Designing a minibinder for a HAD family hydrolase

The target is a HAD family hydrolase from unclassified Bacteroidota, or possibly one domain of it.

Target sequence: MVKAIIFDWGDTLMRDFKQYSGPMAYWEKVELIEGAEHLLKSLSQNYVLCVATNAGDSDTSLMIKALERGNIHHYFKYFFSSKDLGYSKPNPLFFKTIASYMNFAPQECMMIGNDYNKDIEGALSIGMKAIHFNETQSIVNNSKADYTVFKLKEIISILNS

Starting binder sequence: MTPEELAEREEMFQRFKRAFEINVEANADDDFPFAEVADIDDPDEAVELLFERFLEVMRRVFN

This is the structural model for those sequences.
């Protein structure tokens, strides 16, 4: 039974604008992915929510500041960046460390992310479940994700049904 | 334990402690995220106990 949901950050919850550099906390503009807040509000009623990212320019504290700008930080209980963990997706130790930190078995965790190899294959490799948020509708031959969605709102009926 | 193993364990602890402190601060206006140590007044003692649990879970679940 899934008890915790781990979200990727960039291009899953908040738009990763290519024209900006440096930490998203300091960008001129931040933007939520369509349906992100509605999904988080709906899922937070029944699941522990975590956000975890491979660092570009943001450690965990800077990611939290960006989430505060988007007013979605308060839905999450746990926050991780590869910069602070010392491991990056798809390294199994990234996912194992997060699951152990939250005190959940891998089978109790669901990863939701847009990058098939880093998010989906990485989480599946240690026995987590995974939803691939395939907003771009990229072709993934023989996907092993438990679900594939094209809009975040589709996840509500999958996990709250 | 060799000096190299002790140094690795210490580095792992410092990363764990940093993540702990960030997540406690992020939850300052909500329920304390680590119920197991909510009654421990000394934050250094609290983080040490959580780190021992973390290592045990890593060994038990993934070994």
């Amino acid at each position: 039974m899934v008890k915790a949901i781990i979200f990727d950050w960039g291009d899953t919850l908040m738009r990763d604008f290519k024209q900006y550099s440096g930490p998203m906390a300091y960008w001129e503009k931040v933007e939520l992915i369509e349906g992100a807040e509605h999904l988080l509000k709906s899922l937070s009623q029944n699941y522990v929510l975590c956000v975890a990212t491979n660092a570009g320019d943001s450690d965990t504290s800077l990611m939290i500041k960006a989430l505060e700008r988007g007013n979605i930080h308060h839905y999450f209980k746990y926050f991780f960046s590869s910069k602070d963990l010392g491991y990056s997706k798809p390294n199994p130790l990234f996912f194992k460390t997060i699951a152990s930190y939250m005190n959940f078995a891998p089978q109790e965790c669901m990863m939701i992310g847009n990058d098939y190899n880093k998010d989906i294959e990485g989480a599946l490799s240690i026995g987590m479940k995974a939803i691939h948020f395939n907003e771009t509708q990229s072709i993934v031959n023989n996907s092993k994700a438990d679900y594939t969605v094209f809009k975040l709102k589709e996840i509500i009926s999958i996990l709250n049904s | 334990m060799t000096p190299e193993e002790l140094a690795e364990r210490e580095e792992m602890f410092q990363r764990f402690k940093r993540a702990f402190e960030i997540n406690v601060e992020a939850n300052a206006d909500d329920d304390f995220p680590f119920a197991e140590v909510a009654d421990i007044d000394d934050p250094d003692e609290a983080v040490e106990l959580l780190f021992e649990r973390f290592l045990e879970v890593m060994r038990r679940v993934f070994n």

All structures here, and all verdicts on whether a change helps, harms or preserves binding, are computed rather than measured.

Trial 1. The parent is always the best design so far, here the starting binder. Is it true, as a colleague thinks, that the variant with R18Q, I22H, M58A and F62R is predicted to bind more poorly than the parent?

Result: Yes, far more poorly, and it cannot be placed reliably on the target. In the parent's first helix, R18 forms salt bridges with target D59 and D84, and I22 rests on target T60. In its third helix, M58 meets target K96 and S100, and F62 meets target K96, P106 and I126. Losing a positive charge and three nonpolar side chains could all contribute.

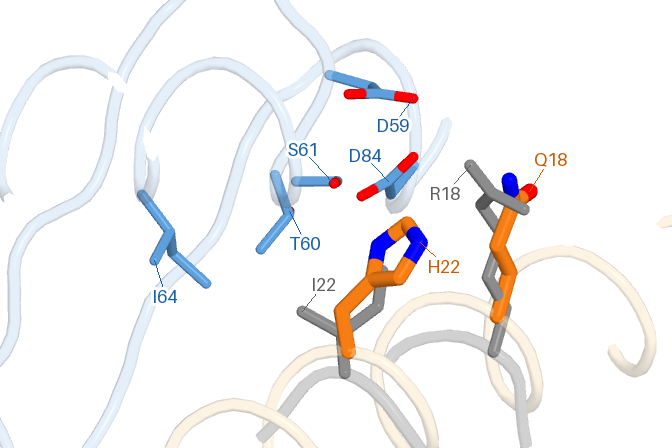
Binder changes I22H and R18Q near target D59, T60 and D84, with old side chains gray, new ones orange and target residues blue. The close-ups each come from a single predicted structure, whose polar contacts are dashed; the text counts only contacts that most of the models share.

Trial 2. Do A26I and F34K strengthen the binder's predicted hold on the target?

Result: No, predicted binding gets much weaker, with no dependable pose. A26, on the first helix, lies against target F79, while F34, in the following loop, contacts target Y78 and Y101. Isoleucine may crowd the first site, and charged lysine may suit the aromatic second site poorly, but the two effects cannot be separated.

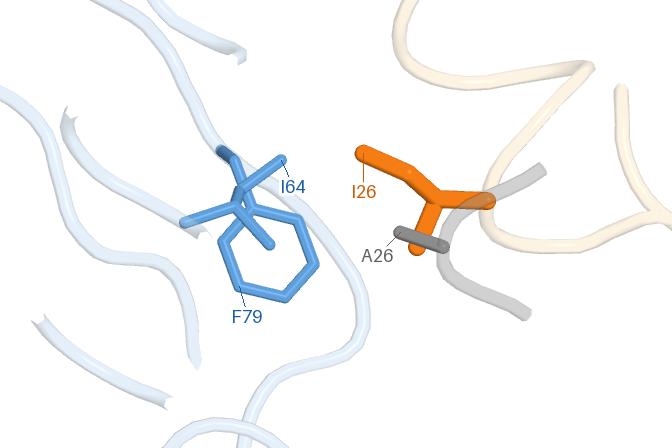
Binder change A26I beside target I64 and F79.

Trial 3. Is N63G deleterious to predicted binding?

Result: No, it is neutral, and the parent stays. The binder's last residue makes no lasting target contact as asparagine or glycine. Elsewhere, binder N23 gains a contact with target F79, without evident benefit.

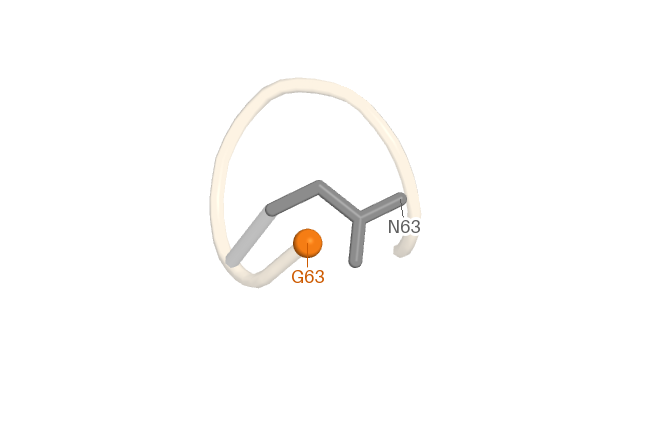
Binder change N63G, with no target residue near enough to draw.

Trial 4. Do F34W, R53S, F54A and M58L leave predicted binding intact?

Result: No, they impair it severely, and the model finds no convincing placement. In the parent's third helix, R53 hydrogen-bonds to the backbone of target Y101 and touches target N103, F54 covers target T97 and S100, and M58 meets target K96 and S100. Serine and alanine probably cannot reach as far, while tryptophan adds bulk to the loop beside target Y78 and Y101. No single change can be blamed.

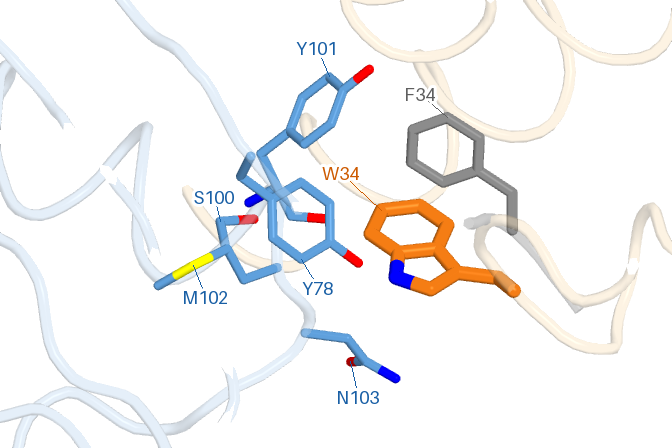
Binder change F34W near target Y78, Y101, M102 and N103.

Trial 5. Weaker or stronger in the prediction: the binder with F16R, F20W and R53W?

Result: Much weaker, with the binding arrangement left uncertain. All three parent residues engage target Y101: F16 lies against it from the first helix, F20 makes a backbone hydrogen bond to it, and R53 bonds to its backbone. Placing a new charge and two bulky rings around one tyrosine plausibly disrupts the fit.

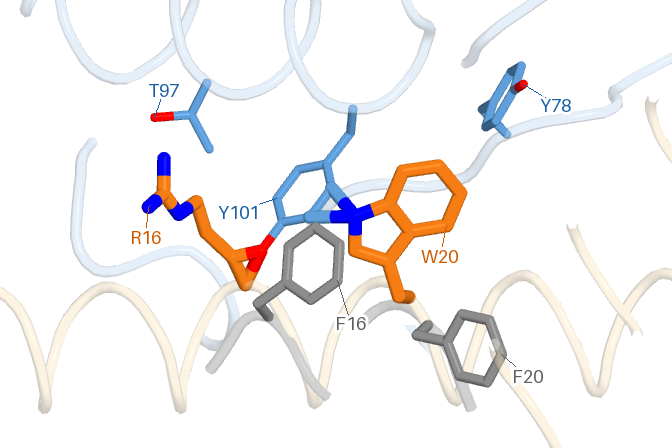
Binder changes F16R and F20W near target Y78, T97 and Y101.

Trial 6. Say whether F16R alone raises predicted binding.

Result: It doesn't; it lowers it sharply, and no trustworthy pose emerges. This change is therefore enough to produce a loss like that in trial 5. The likely reason is that flexible, charged arginine cannot replace the nonpolar surface that binder F16 offers target Y101, though the binder's own fold could also suffer.

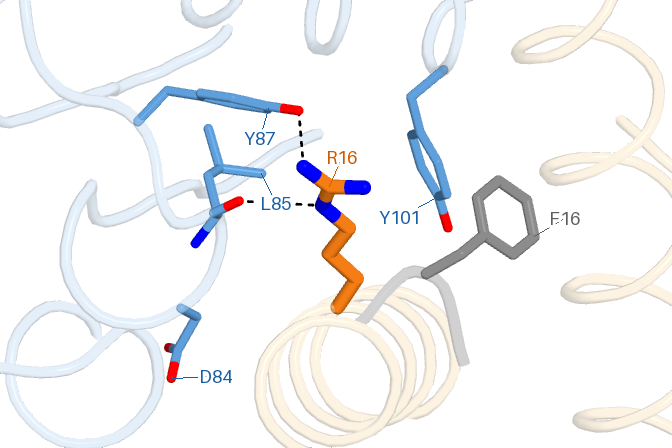
Binder change F16R among target D84, L85, Y87 and Y101.

Trial 7. A colleague expects the N23Y variant to bind more poorly than the parent. Do the predictions agree?

Result: Yes, predicted binding is far poorer, and the variant's position on the target is unresolved. From the first helix, N23 hydrogen-bonds to the backbone of target F79, in a strand. A short amide suits an exposed backbone group, whereas tyrosine probably loses that bond and is too large for the space.

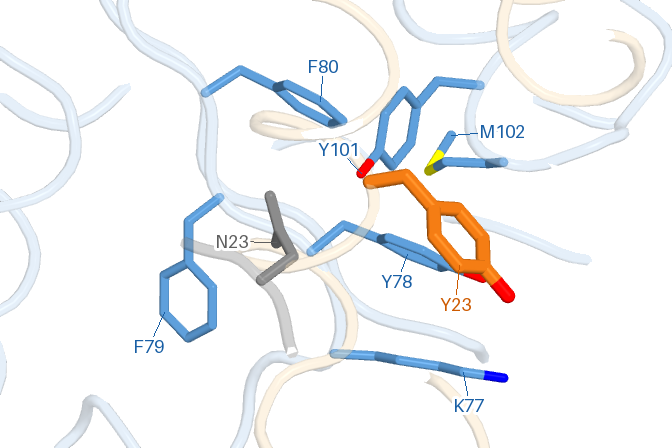
Binder change N23Y, laid onto the earlier design's pose, near target Y78, F79, F80 and Y101.

Trial 8. Do A19V, V47D and V57G strengthen the modelled grip on the target?

Result: No, predicted binding stays roughly where it was, so none is kept. On the first helix, A19 contacts only target Y101; valine loses the backbone hydrogen bond there but also reaches target F80 and D84. On the third helix, V57 rests on target S100, glycine only grazes the surface, and position 47 stays out of contact. Binder F54 and M58 gain contacts while R18, F20 and P33 lose some, so gains and losses may cancel.

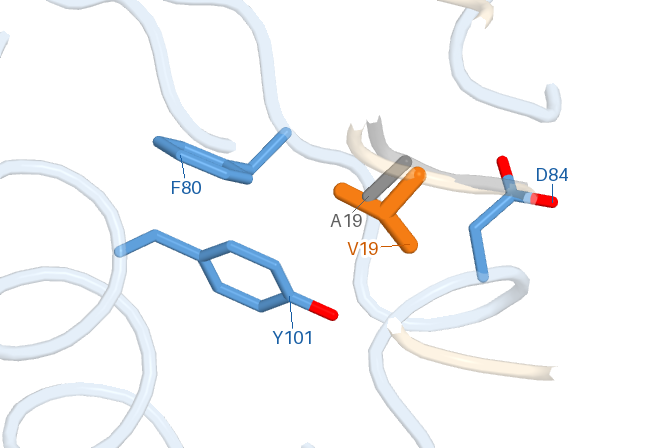
Binder change A19V beside target F80, D84 and Y101.

Trial 9. Is the pair R18E and I22L deleterious to predicted binding?

Result: Yes, strongly so, and no pose can be trusted. Glutamate puts a negative charge where binder R18 pairs with target D59 and D84, so repulsion is a reasonable inference. Together with trial 1, this suggests that the positive charge matters. However, both trials also replace binder I22, which rests on target T60, and its shape may matter too.

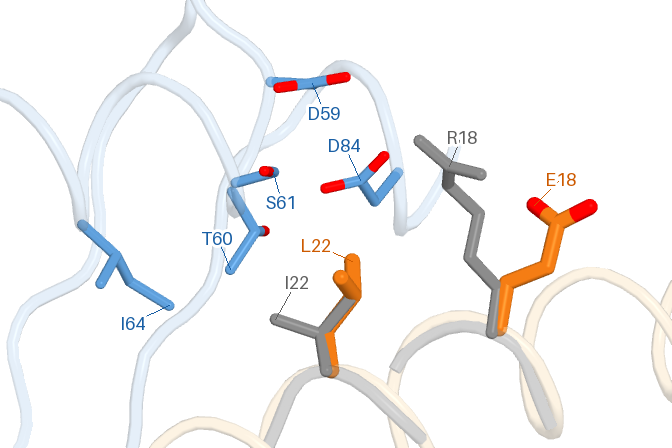
Binder changes I22L and R18E near target D59, T60 and D84.

Trial 10. Do R15Q and F20V leave modelled binding intact?

Result: No, they impair it. R15, on the first helix, lies against target G86, whereas the shorter glutamine only brushes target D84, L85 and G86. V20 keeps the backbone hydrogen bond to target Y101 and also rests against that residue. The looser contact at position 15 is a possible cause, but losing the ring at position 20 may also cost something.

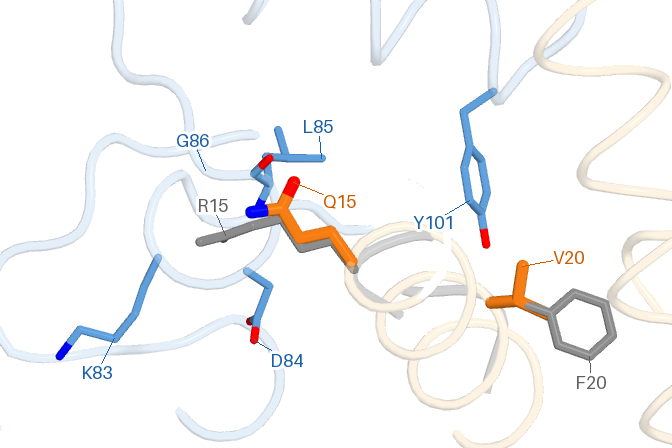
Binder changes R15Q and F20V near target D84, L85, G86 and Y101.

Trial 11. Is predicted binding weaker or stronger with F20Y and F62V?

Result: Neither, and the parent is retained. Y20 only skims target Y101, without the former hydrogen bond, and V62 gives up the contacts with target K96, P106 and I126. Binder V61 picks up target K96, while P33, F54 and M58 each lose a contact. The contacts do not explain the even outcome, but they suggest that F62 is not indispensable.

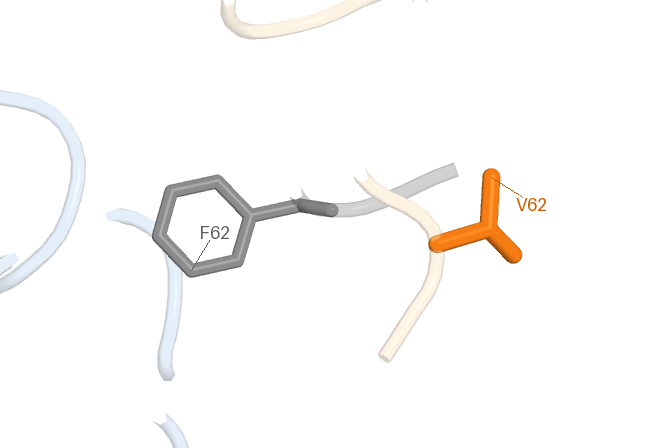
Binder change F62V, with the old binder laid onto the new pose and no target residue near enough to draw.

Trial 12. Say whether A19I raises predicted binding.

Result: It does, and this variant becomes the parent. Alanine contacts only target Y101, whereas isoleucine gives up the backbone hydrogen bond but fits against target F80, D84, L85 and Y101. The larger branched side chain appears to fill a mostly hydrophobic hollow. Valine in trial 8 did not reach target L85, although its accompanying changes blur the comparison.

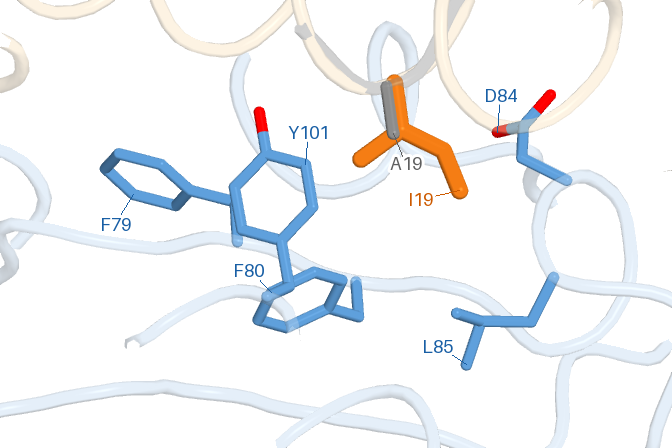
Binder change A19I among target F80, D84, L85 and Y101.

Trial 13. Is a colleague correct that the variant with P33V and F62L is predicted to bind more poorly than the new parent?

Result: Yes, predicted binding falls. Loop residue P33 touches target K77, and valine makes no steady contact. L62 keeps target K96 but loses target P106 and I126, while binder V61 gains target K96. Since a smaller residue at position 62 was tolerated in trial 11, loss of the loop's rigid proline is a plausible, unproven cause.

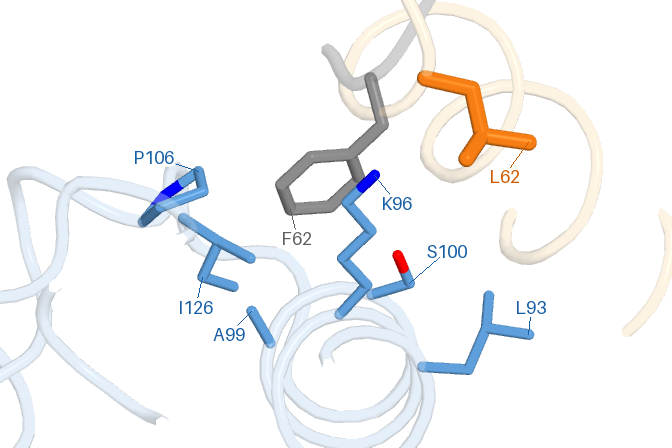
Binder change F62L near target L93, K96, P106 and I126.

Trial 14. Do T2S, N27V, F34I and R59E strengthen the binder's predicted hold?

Result: No, it stays about level, and the changes are dropped. Loop residue N27 hydrogen-bonds to the backbone of target K77; valine cannot make that side-chain bond and simply leans on K77. I34 loses the contacts F34 makes with target Y78 and Y101, while binder A26 gains target I64. Positions 2 and 59 remain off the interface. These loop contacts seem to be negotiable.

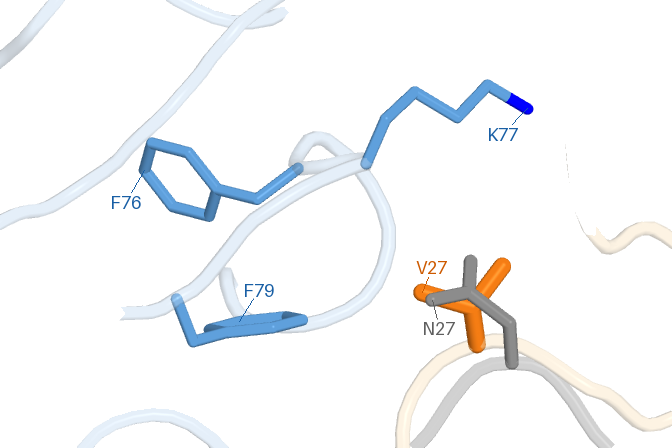
Binder change N27V beside target F76, K77 and F79.

Trial 15. Is the combination I19A, V61A and F62W deleterious to computed binding?

Result: Yes, it is predicted to be deleterious. A19 still touches target F80 and Y101 but no longer target D84 or L85. A61 loses target P106, and W62 trades target P106 and I126 for L93 while keeping K96. Binder F16 and R53 gain hydrogen bonds, while F20 loses one and V57 and M58 come away from target S100. The decline fits the reversal of trial 12, though the third-helix changes may add to it.

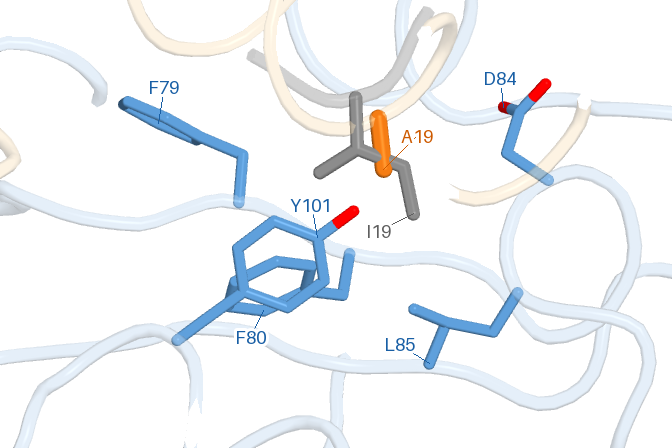
Binder change I19A among target F80, D84, L85 and Y101.

Trial 16. Do N27G, F32G, V47D and E48D leave predicted binding intact?

Result: Yes, and they improve it, so all four enter the parent. G27 loses the hydrogen bond to target K77, G32 newly brushes target K77 and Y78, and positions 47 and 48 make no steady contact.

The binder also shifts on the target. Its P33 reaches target N103, and its V57 and R60 form hydrogen bonds with target S100, while F20, F34 and R53 each lose a contact. Flexible glycines in the loop may permit this reseating, but no change is isolated.

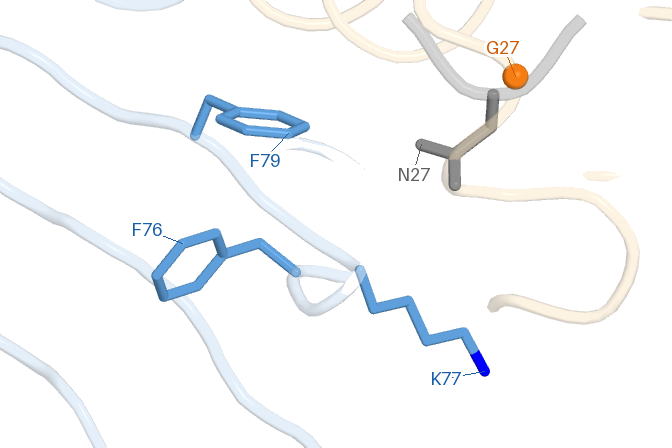
Binder change N27G beside target F76, K77 and F79.

Trial 17. Weaker or stronger, by prediction: the binder with F16N and A26L?

Result: Far weaker, with no well-defined complex. Polar asparagine replaces the ring that lies against target Y101, echoing trial 6. Leucine enlarges the small residue facing target F79, echoing trial 2. Either could be responsible, and neither enlargement of A26 was tested alone.

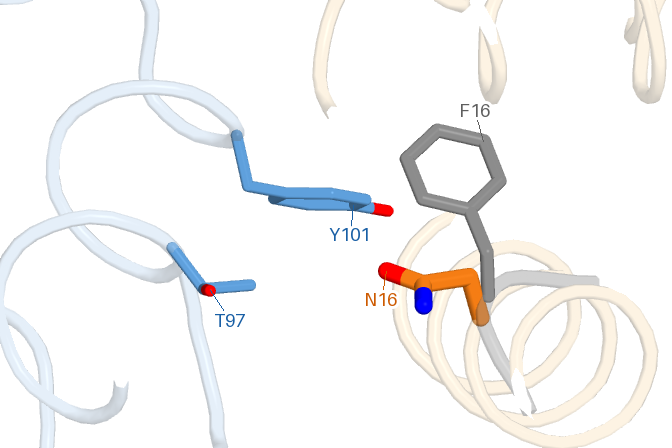
Binder change F16N near target T97 and Y101.

Trial 18. Say whether G27N, E36D and R59E raise predicted binding.

Result: They do, and all three are carried forward. Asparagine restores the hydrogen bond to the backbone of target K77 that glycine lacked. Position 36 in the second helix and position 59 in the third have no steady target contact before or after. The restored bond is the most visible explanation, which suggests that the gain in trial 16 came despite N27G, but the other changes could act indirectly.

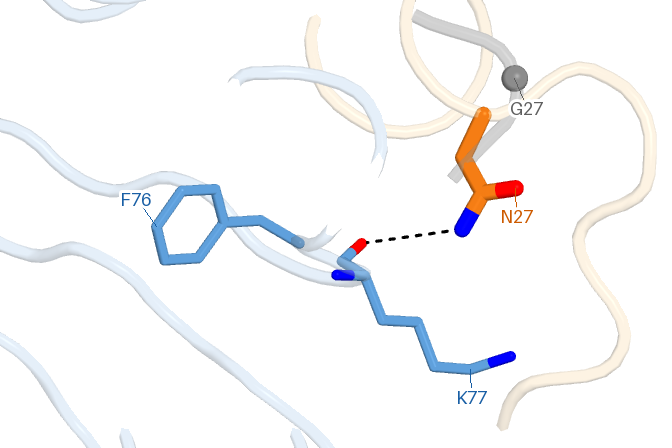
Binder change G27N beside target F76 and K77.

Trial 19. A colleague thinks the variant with A28P and F34L will bind more poorly than the parent. Is that the prediction?

Result: No, it is predicted to bind more strongly, and both changes are kept. L34 preserves the contact F34 makes with target Y101, so an aromatic ring seems unnecessary here. Position 28 stays off the target, but proline may steady the loop. Binder N27 adds a hydrogen bond to the backbone of target F76, and V57 now also meets target Y101. The credit cannot be divided between the two changes.

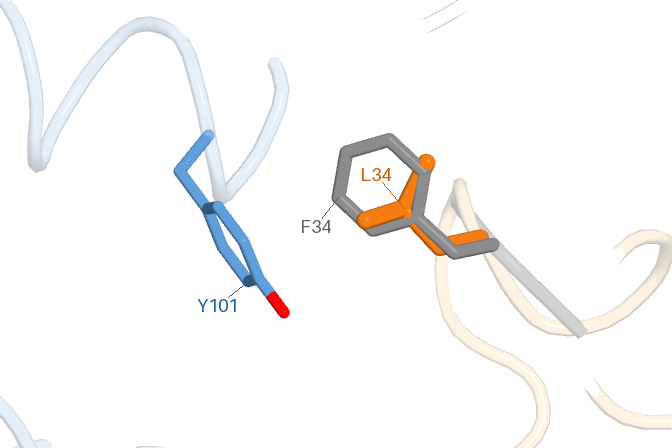
Binder change F34L beside target Y101.

The trial 19 variant is the best design overall, predicted to bind far better than the start and with a confidently modelled interface. It carries A19I, A28P, F32G, F34L, E36D, V47D, E48D and R59E.

Final binder sequence: MTPEELAEREEMFQRFKRIFEINVEANPDDDGPLADVADIDDPDEADDLLFERFLEVMERVFN

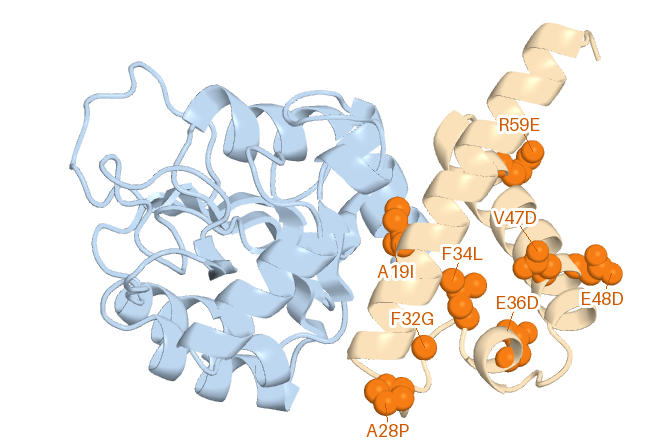
The final complex, with the target pale blue, the binder pale orange and side chains that differ from the start shown as orange spheres.

What does this target want from a binder? The predictions favor nonpolar cover around target Y101, supplied by binder F16, I19, L34 and V57. The clearest gain is isoleucine at position 19, which also reaches target F80, D84 and L85. They favor short amides at binder positions 23 and 27, bonding to the backbone of target F79 and of target F76 and K77, respectively.

With less certainty, they favor arginine at binder positions 15 and 18 near target D84, isoleucine at 22 against target T60, a small residue at 26 against target F79, and proline at 33. In the final model, binder D30 and D31 also form salt bridges with target K77, and binder R60 hydrogen-bonds to target S100, though none of the three was varied.

The predictions most clearly disfavor arginine at binder position 16 and tyrosine at 23. Combined changes also argue against a small polar residue at 16, removing or reversing the charge at 18, enlarging 26, and trimming several third-helix contacts at once.